# Substitutions in a nanobody against a ubiquitin-like domain

An exposed isoleucine sits on the β-sheet of the target, a ubiquitin-like domain-containing protein from Endopterygota. With a nearby leucine, valine and methionine, it forms a hydrophobic patch bordered by lysines and glutamines.

Target sequence: MIITLKNLQQQTFTIEIDPSKTVKDLKDKIEAQEKYPALHQKLIYAGKILVDDDPLTQYNIDEKKFIVVMVSKPKVAETSTSNTDDAAKERTRYF

Starting nanobody: DVQLVESGGGLVQPGGSLRLSCAASGRTSSIYVMGWFRQAPGKEREFVVAIIWIDGTDDAVSLEGRFTISRDNAKNTVYLQINSLRPEDTAVYYCASRTNLDLQNLYEAGGYDYWGQGTLVTVSS

Here is the predicted structure of the unmutated complex.
Amino acid sequence: MIITLKNLQQQTFTIEIDPSKTVKDLKDKIEAQEKYPALHQKLIYAGKILVDDDPLTQYNIDEKKFIVVMVSKPKVAETSTSNTDDAAKERTRYF
Amino acid sequence: DVQLVESGGGLVQPGGSLRLSCAASGRTSSIYVMGWFRQAPGKEREFVVAIIWIDGTDDAVSLEGRFTISRDNAKNTVYLQINSLRPEDTAVYYCASRTNLDLQNLYEAGGYDYWGQGTLVTVSS
Repeated sequence: MIITLKNLQQQTFTIEIDPSKTVKDLKDKIEAQEKYPALHQKLIYAGKILVDDDPLTQYNIDEKKFIVVMVSKPKVAETSTSNTDDAAKERTRYF
Repeated sequence: DVQLVESGGGLVQPGGSLRLSCAASGRTSSIYVMGWFRQAPGKEREFVVAIIWIDGTDDAVSLEGRFTISRDNAKNTVYLQINSLRPEDTAVYYCASRTNLDLQNLYEAGGYDYWGQGTLVTVSS
């Protein structure tokens, strides 16, 4: 089946995949093609966040619709070594 | 109800940068979709970028392009960083929100329930 995906900037691409494959397999194909890290992908379809171990058939994907892909920024781990604190604080202190 | 207030608009030179803020107040939600739209004079509102926040997850990032969106997890504020500004980016920029994750209308203004009043971005020539 051909799956249409769109990102948060409305950029669009397609992935051809066997629908018996898993969501994890889809994420791996997206990484290979678009370079989105698979571990940081979230896929959303029909109000659901797709779960890695589920077969794609479980979600009844309509080829006339699209899946939204988003990539999460890896958390900057706050380390117990405080010598590099400036780089670890990305959030602002407003509010 | 959700109230949205944009800020950070202003006059900027071509090639410059601006960071817009959208502060949300009112009720909180474990799932939150924020979209940025813009409207140039005489044109319809057009989609710029969205962010989807799901409680307990890291913020989304834009992987490329001139528009980078982020969220402060501790605050109900979304940031839009606009780089390499061009005169055609001149518009009123609106943030909008929705809680529904049926995203087939994510890129359409009609898919959003709450709107800010907008912040003007002017790129001089």

Numbering is sequential along each chain and follows no antibody scheme. The target's patch comprises I44, L8, V68 and M70. The nanobody covers it with CDR2 and CDR3, while its framework meets the target's turn from L8 to Q10.

All structures and binding outcomes here are computational predictions, not measurements. Each mutant is compared with the parent, the best design so far, and every substitution is in the binder.

## I54L, D58R and L103I

With I54L, D58R and L103I, predicted affinity decreases sharply. In the parent's CDR2, I54 rests on target I49 and D58 grazes target S72 and K73, while L103 in CDR3 covers target I44 and V68. The mutant cannot be placed reliably, so no single substitution can be blamed.

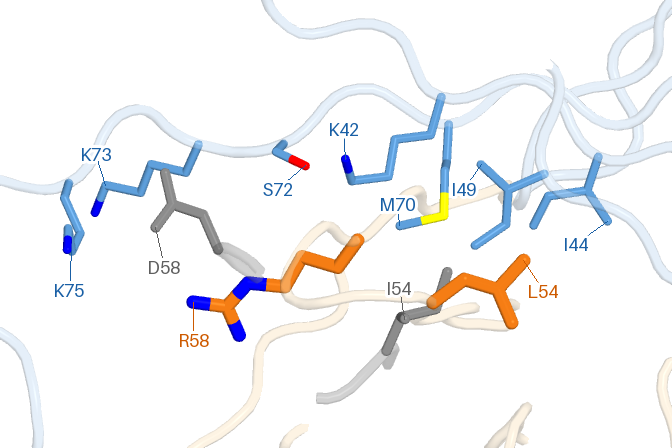
I54L and D58R overlaid on the parent's pose, with old side chains gray, new ones orange and target residues, including I49, S72 and K73, blue. Each close-up shows one of several predicted models, with close polar atoms joined by dashes; the description keeps to bonds found in a majority of the models.

## L101F

The L101F mutant is predicted to bind far worse. In CDR3, L101 lies against target G47, and their backbones share a hydrogen bond. Phenylalanine touches target I44, G47 and K48 but loses that bond. The pose shifts and framework F47 leaves the target's turn, suggesting that the ring fits only by displacing the binder.

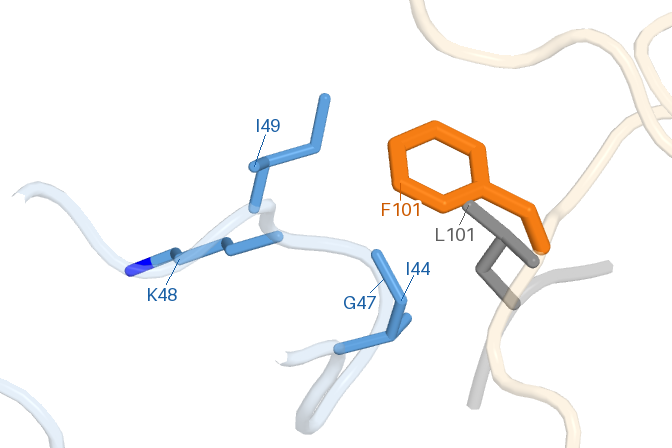
L101F beside target I44, G47, K48 and I49.

## D59L

D59L is predicted to be strongly deleterious. This CDR2 aspartate only brushes target V71 and S72, and the mutant has no dependable pose. Such light contacts do not explain the loss.

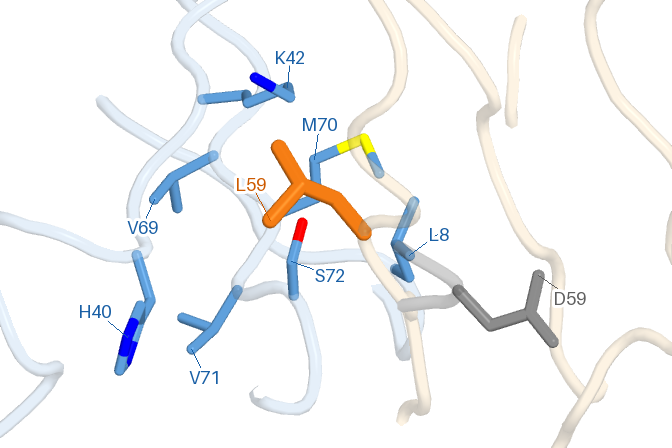
D59L overlaid on the parent's pose near target M70, V71 and S72.

## I52H

Predicted affinity increases with I52H, and this mutant becomes the parent. The CDR2 isoleucine touches target L8, I44 and M70. Histidine keeps M70, reaches target K42 and hydrogen-bonds to target S72, so a polar side chain may suit this edge of the patch. The binder also shifts, adding hydrogen bonds from its F47 backbone to target Q10 and from its S62 to target Q9.

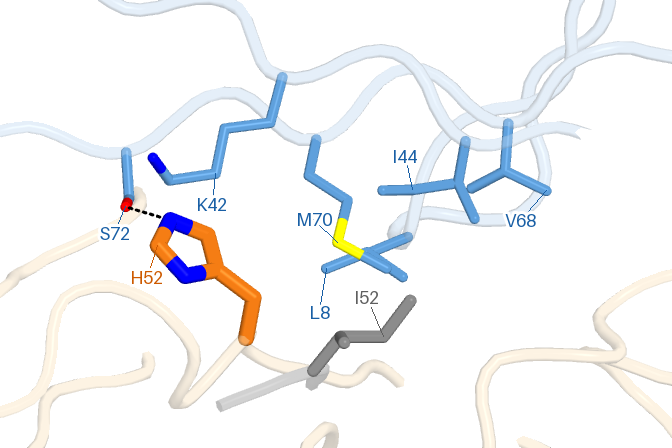
I52H among target L8, K42, I44, M70 and S72.

## L101A

L101A gives a much lower predicted affinity. In the new parent, L101 spans target I44, G47 and I49 and retains its backbone bond. Alanine touches only G47 and lacks that bond, and the shifted binder loses the link from H52 to target S72. A methyl group is probably too short to hold the loop here.

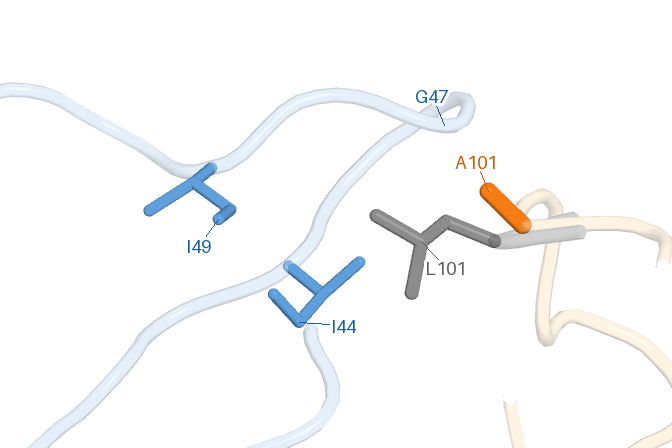
L101A facing target I44, G47 and I49.

## H52S, D102L and L106I

Together, H52S, D102L and L106I are predicted to be beneficial, and all three are carried forward. Binder S52 keeps target M70 but gives up K42 and S72. In CDR3, residue 102 skims target A46 and G47 both before and after, while I106 adds target F66 to the leucine's contacts with L8 and V68. That broader hydrophobic contact may help, but its contribution is not isolated.

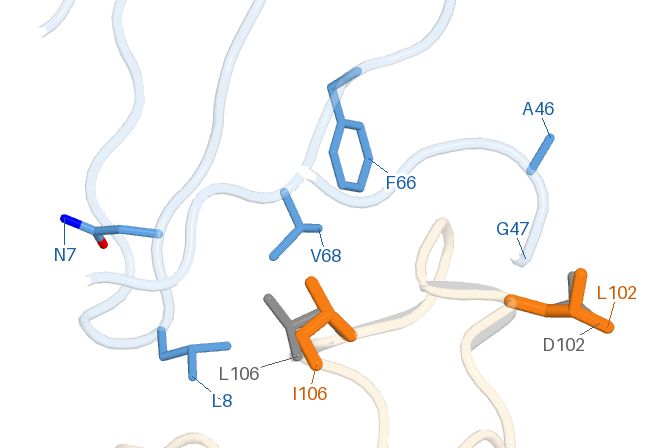
L106I and D102L with target L8, A46, G47, F66 and V68.

## D59H, L103M and Q104M

The mutant carrying D59H, L103M and Q104M is far inferior by the score. Binder D59 is peripheral, but L103 covers target I44 and V68, and Q104 lies along target K65 and F66, hydrogen-bonding to the F66 backbone. Methionine lacks the amide for that bond, though no trustworthy pose emerges to test this explanation.

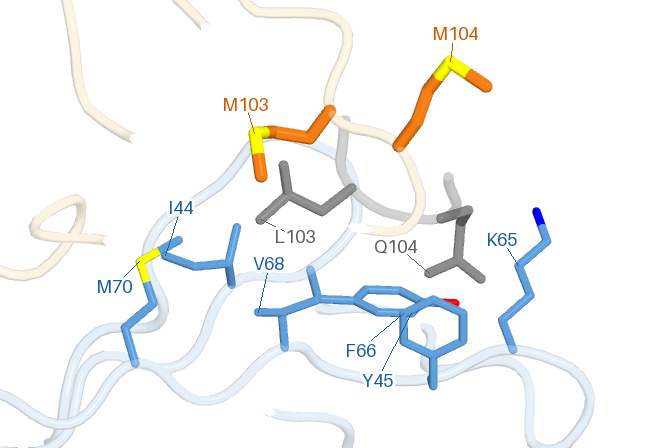
L103M and Q104M overlaid on the parent's pose near target I44, K65, F66 and V68.

## S52T

Predicted affinity decreases steeply with S52T. Both residues touch target M70, but with threonine the binder moves and its F47 loses target L8 and Q10. Threonine branches at the β-carbon, as the original isoleucine does, so branching close to the backbone may be awkward here.

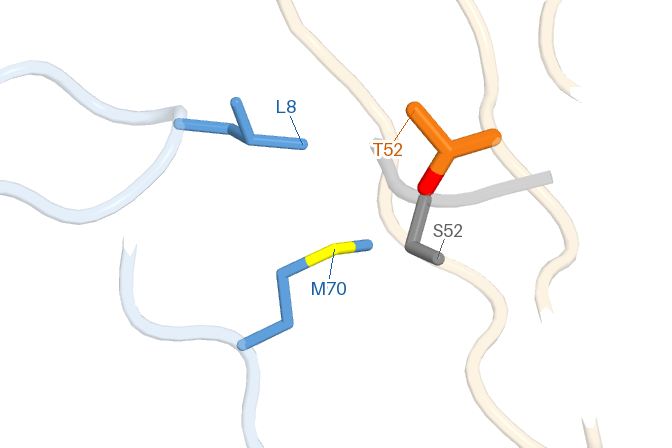
S52T next to target L8 and M70.

## Y107H

With Y107H, the nanobody is predicted to bind much worse. The CDR3 tyrosine lies against target K6 and Q10 and hydrogen-bonds to the backbone of target N7. Histidine retains only Q10, and binder F47 again loses its hold on the turn. The shorter side chain probably cannot reach as far as the tyrosine hydroxyl.

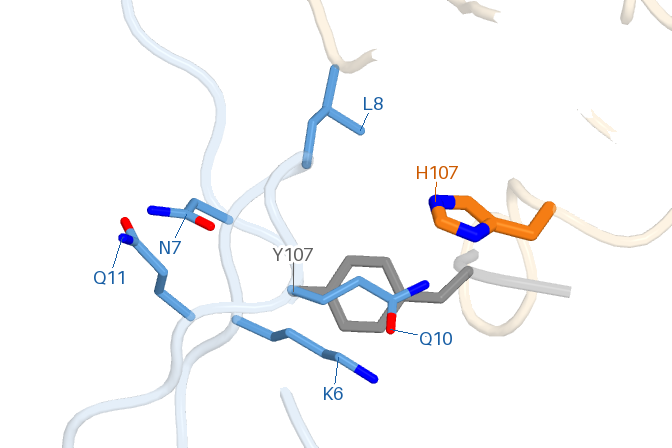
Y107H beside target K6, N7 and Q10.

## S52E, L101Y and Y107S

Combining S52E, L101Y and Y107S is predicted to be highly deleterious. No reliable complex emerges. Judging from the parent, the mutant puts a charge beside target M70, adds bulk at target G47 and removes the ring lying on target K6 and Q10. Any of these could contribute.

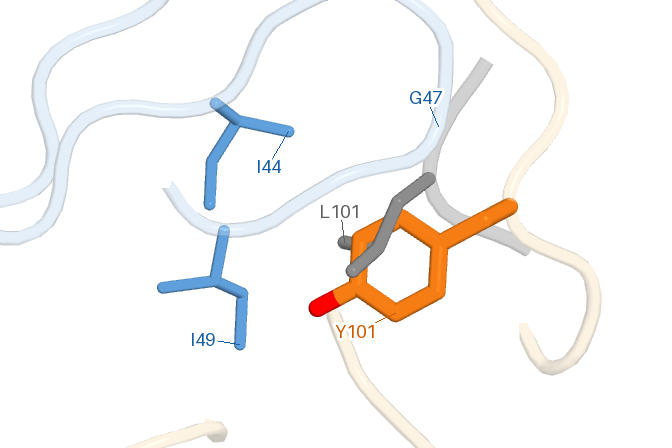
L101Y overlaid on the parent's pose at target I44, G47 and I49.

## A50S

Predicted affinity is far lower with A50S. This CDR2 alanine nestles against target L8, and their backbones share a hydrogen bond. Serine keeps that bond and adds others to target L8 and Q9, yet neither it nor binder F47 retains packing against L8. The salt bridge between binder D55 and target K42 also goes. Extra hydrogen bonds apparently do not repay these losses.

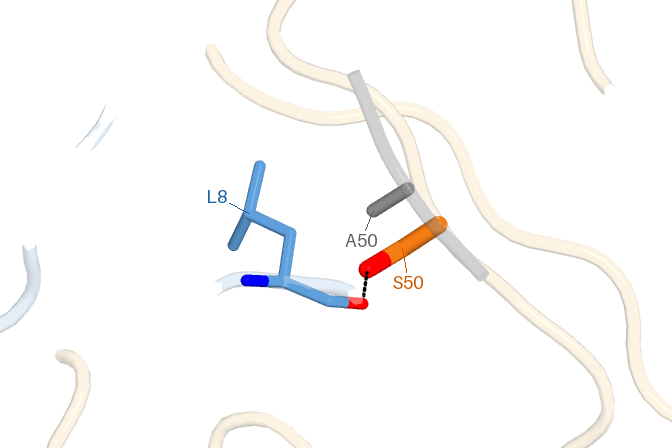
A50S against target L8.

## S52W

The S52W mutant is predicted to bind worse. Tryptophan still touches target M70 and finds no new partner, while binder I54 loses target K42 and I49. The large ring may push this part of CDR2 away from the surface.

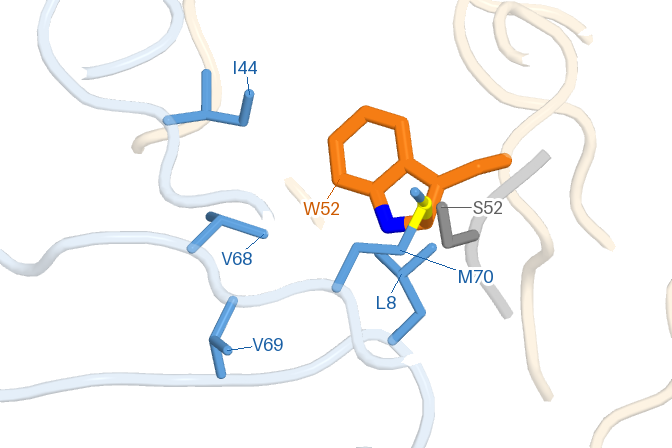
S52W near target L8, I44, V68 and M70.

## I51L, L101M and Q104T

By the score, the mutant with I51L, L101M and Q104T is greatly inferior. In the parent, I51 in CDR2 hardly meets target L8, whereas L101 and Q104 bond to the target backbone at G47 and F66. A more flexible methionine or a shorter threonine could loosen these anchors, but the mutant's placement is too uncertain to tell.

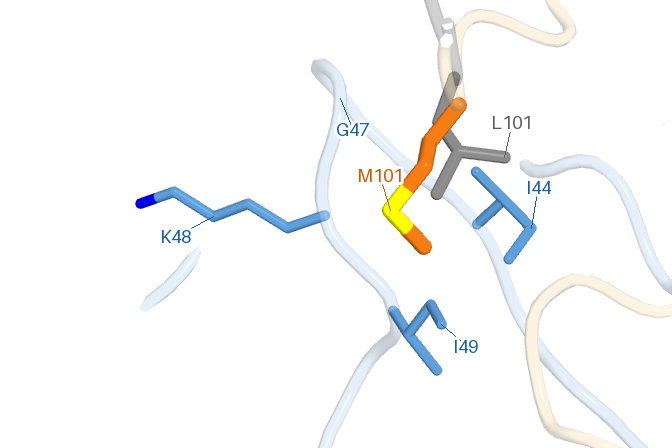
L101M overlaid on the parent's pose beside target I44, G47 and I49.

## I54S, L101Y and Q104E

I54S, L101Y and Q104E bring a large decrease in predicted affinity. With no credible pose, the reasons can only be inferred. Serine removes most of the side chain resting on target K42 and I49, and tyrosine may crowd target G47. Glutamate, although near target K65, cannot donate a hydrogen bond as glutamine can.

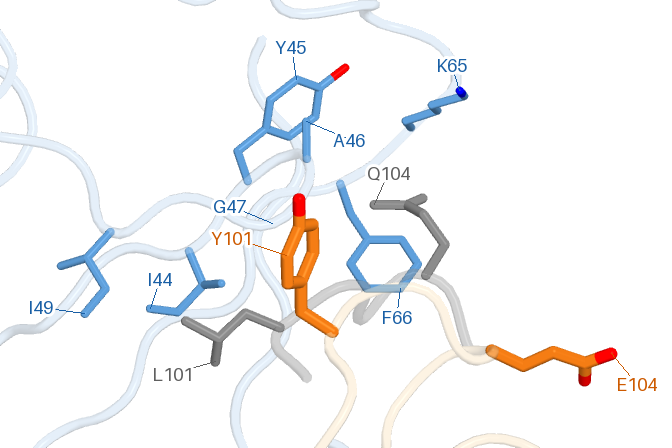
L101Y and Q104E overlaid on the parent's pose with target I44, G47, K65 and F66.

## D59A, L101N and L103Q

With D59A, L101N and L103Q, the nanobody is predicted to bind far worse. Besides trimming the peripheral D59, this mutant replaces both leucines over target I44 with amides, which are costly to bury against a hydrophobic surface. That is a plausible cause, although the mutant's own contacts are unresolved.

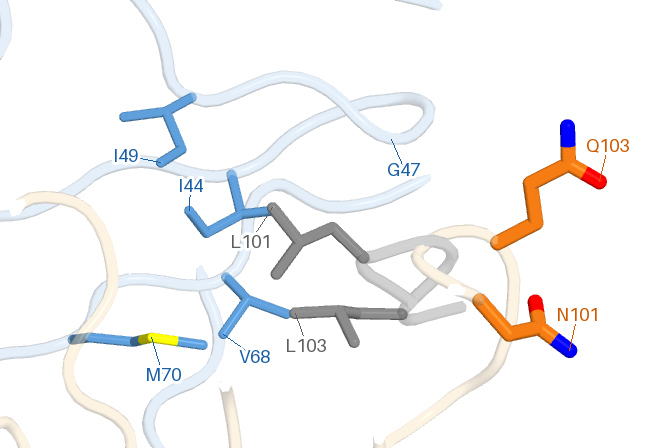
L101N and L103Q overlaid on the parent's pose over target I44, I49 and V68.

## D59G

D59G is predicted to be about neutral, and the parent is kept. Aspartate only grazes target S72 and K73, and glycine makes no lasting contact. The side chain seems dispensable, so the loss with D59L, in an earlier parent, may reflect added hydrophobic bulk more than missing charge.

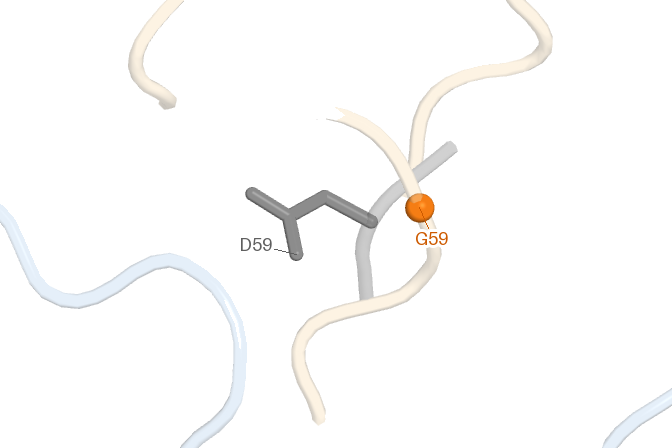
D59G, with the parent overlaid on the mutant's pose.

## L102R

Predicted affinity is much lower for L102R. Leucine and arginine both just skim target A46 and G47, and elsewhere binder I54 loses target I49. These contacts hardly explain so large an effect, though a positive charge may be unwelcome near the target's lysines.

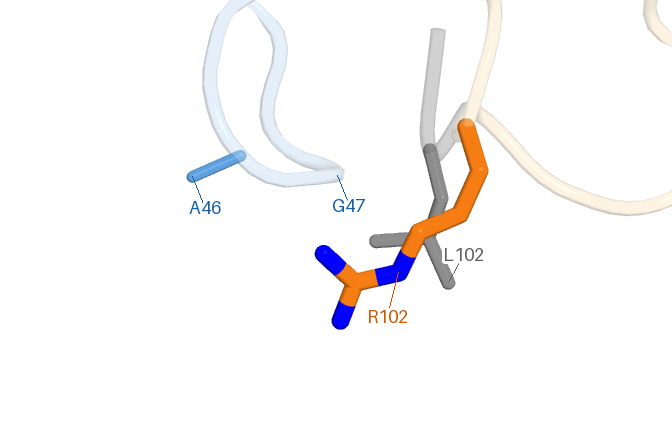
L102R near target A46 and G47.

## L102Y, L103W and Y107F

The combination of L102Y, L103W and Y107F is predicted to be strongly deleterious. Binder Y102 has no stable partner, and W103 leaves target I44 to lie on F66, V68 and M70. Lacking a hydroxyl, binder F107 keeps target Q10 but loses K6 and the bond to N7. The pose shifts and binder F47 loses target L8 and Q10, with no one substitution clearly responsible.

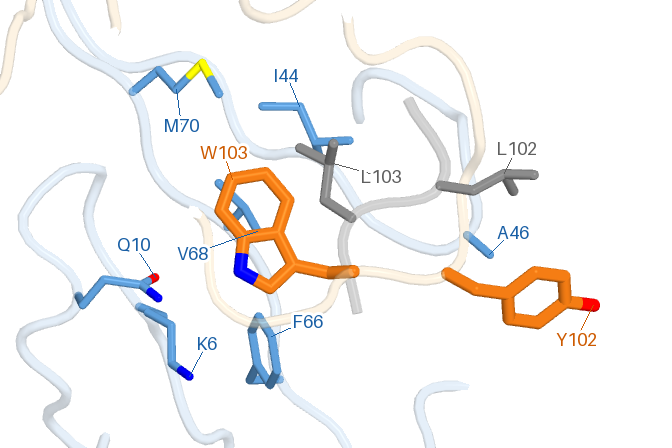
L103W and L102Y with target I44, A46, F66, V68 and M70.

## V33T, Q104N and Y107L

Predicted affinity decreases greatly with V33T, Q104N and Y107L. In the parent, V33 in CDR1 makes only glancing contact with target M70, while Q104 and Y107 bond to the target backbone at F66 and N7. Asparagine may be too short and leucine has no hydroxyl, but there is no reliable pose to confirm either reason.

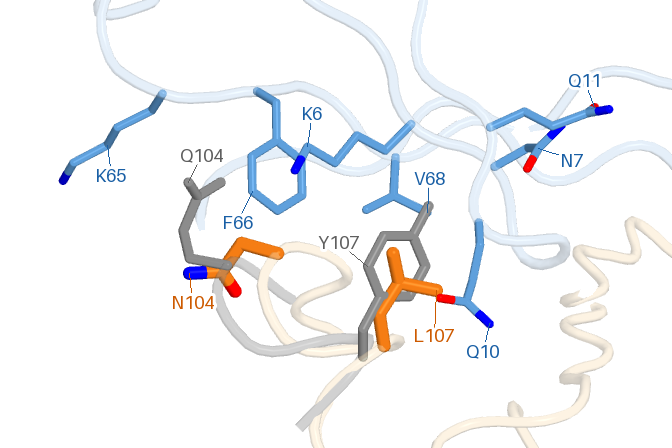
Q104N and Y107L overlaid on the parent's pose near target K6, N7, Q10 and F66.

## The final design

The best design carries I52S (by way of histidine), D102L and L106I. It is predicted to bind far better than the starting nanobody, and its interface is modelled with confidence.

Final sequence: DVQLVESGGGLVQPGGSLRLSCAASGRTSSIYVMGWFRQAPGKEREFVVAISWIDGTDDAVSLEGRFTISRDNAKNTVYLQINSLRPEDTAVYYCASRTNLLLQNIYEAGGYDYWGQGTLVTVSS

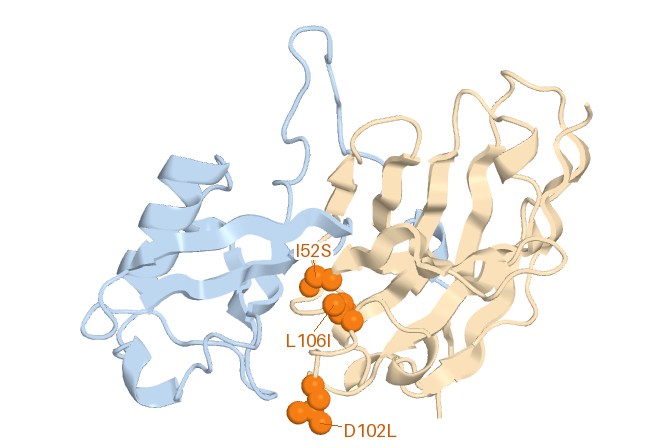
The final complex, with the target pale blue, the binder pale orange and side chains that differ from the start as orange spheres.

## What this target wants from a binder

The predictions favor medium-sized aliphatic side chains over the hydrophobic patch: binder L101 on target I44, G47 and I49, binder L103 on target I44 and V68, and binder I106 on target L8, F66 and V68. At 101, both alanine and phenylalanine fare much worse than leucine.

Around the patch, they favor hydrogen bonds to the target's backbone. Binder A50 and L101 use their own backbones to reach target L8 and G47, while the Q104 amide and Y107 hydroxyl reach target F66 and N7. Framework F47 holds target L8 and Q10, contacts that several poor mutants lose.

In CDR2, the favored design has a small nonpolar alanine at 50 and a small unbranched serine at 52, with I54 against target K42 and I49 and D55 forming a salt bridge to K42. On the binder, the predictions argue against serine at 50, β-branching or tryptophan at 52, leucine at 59, arginine at 102 and histidine at 107.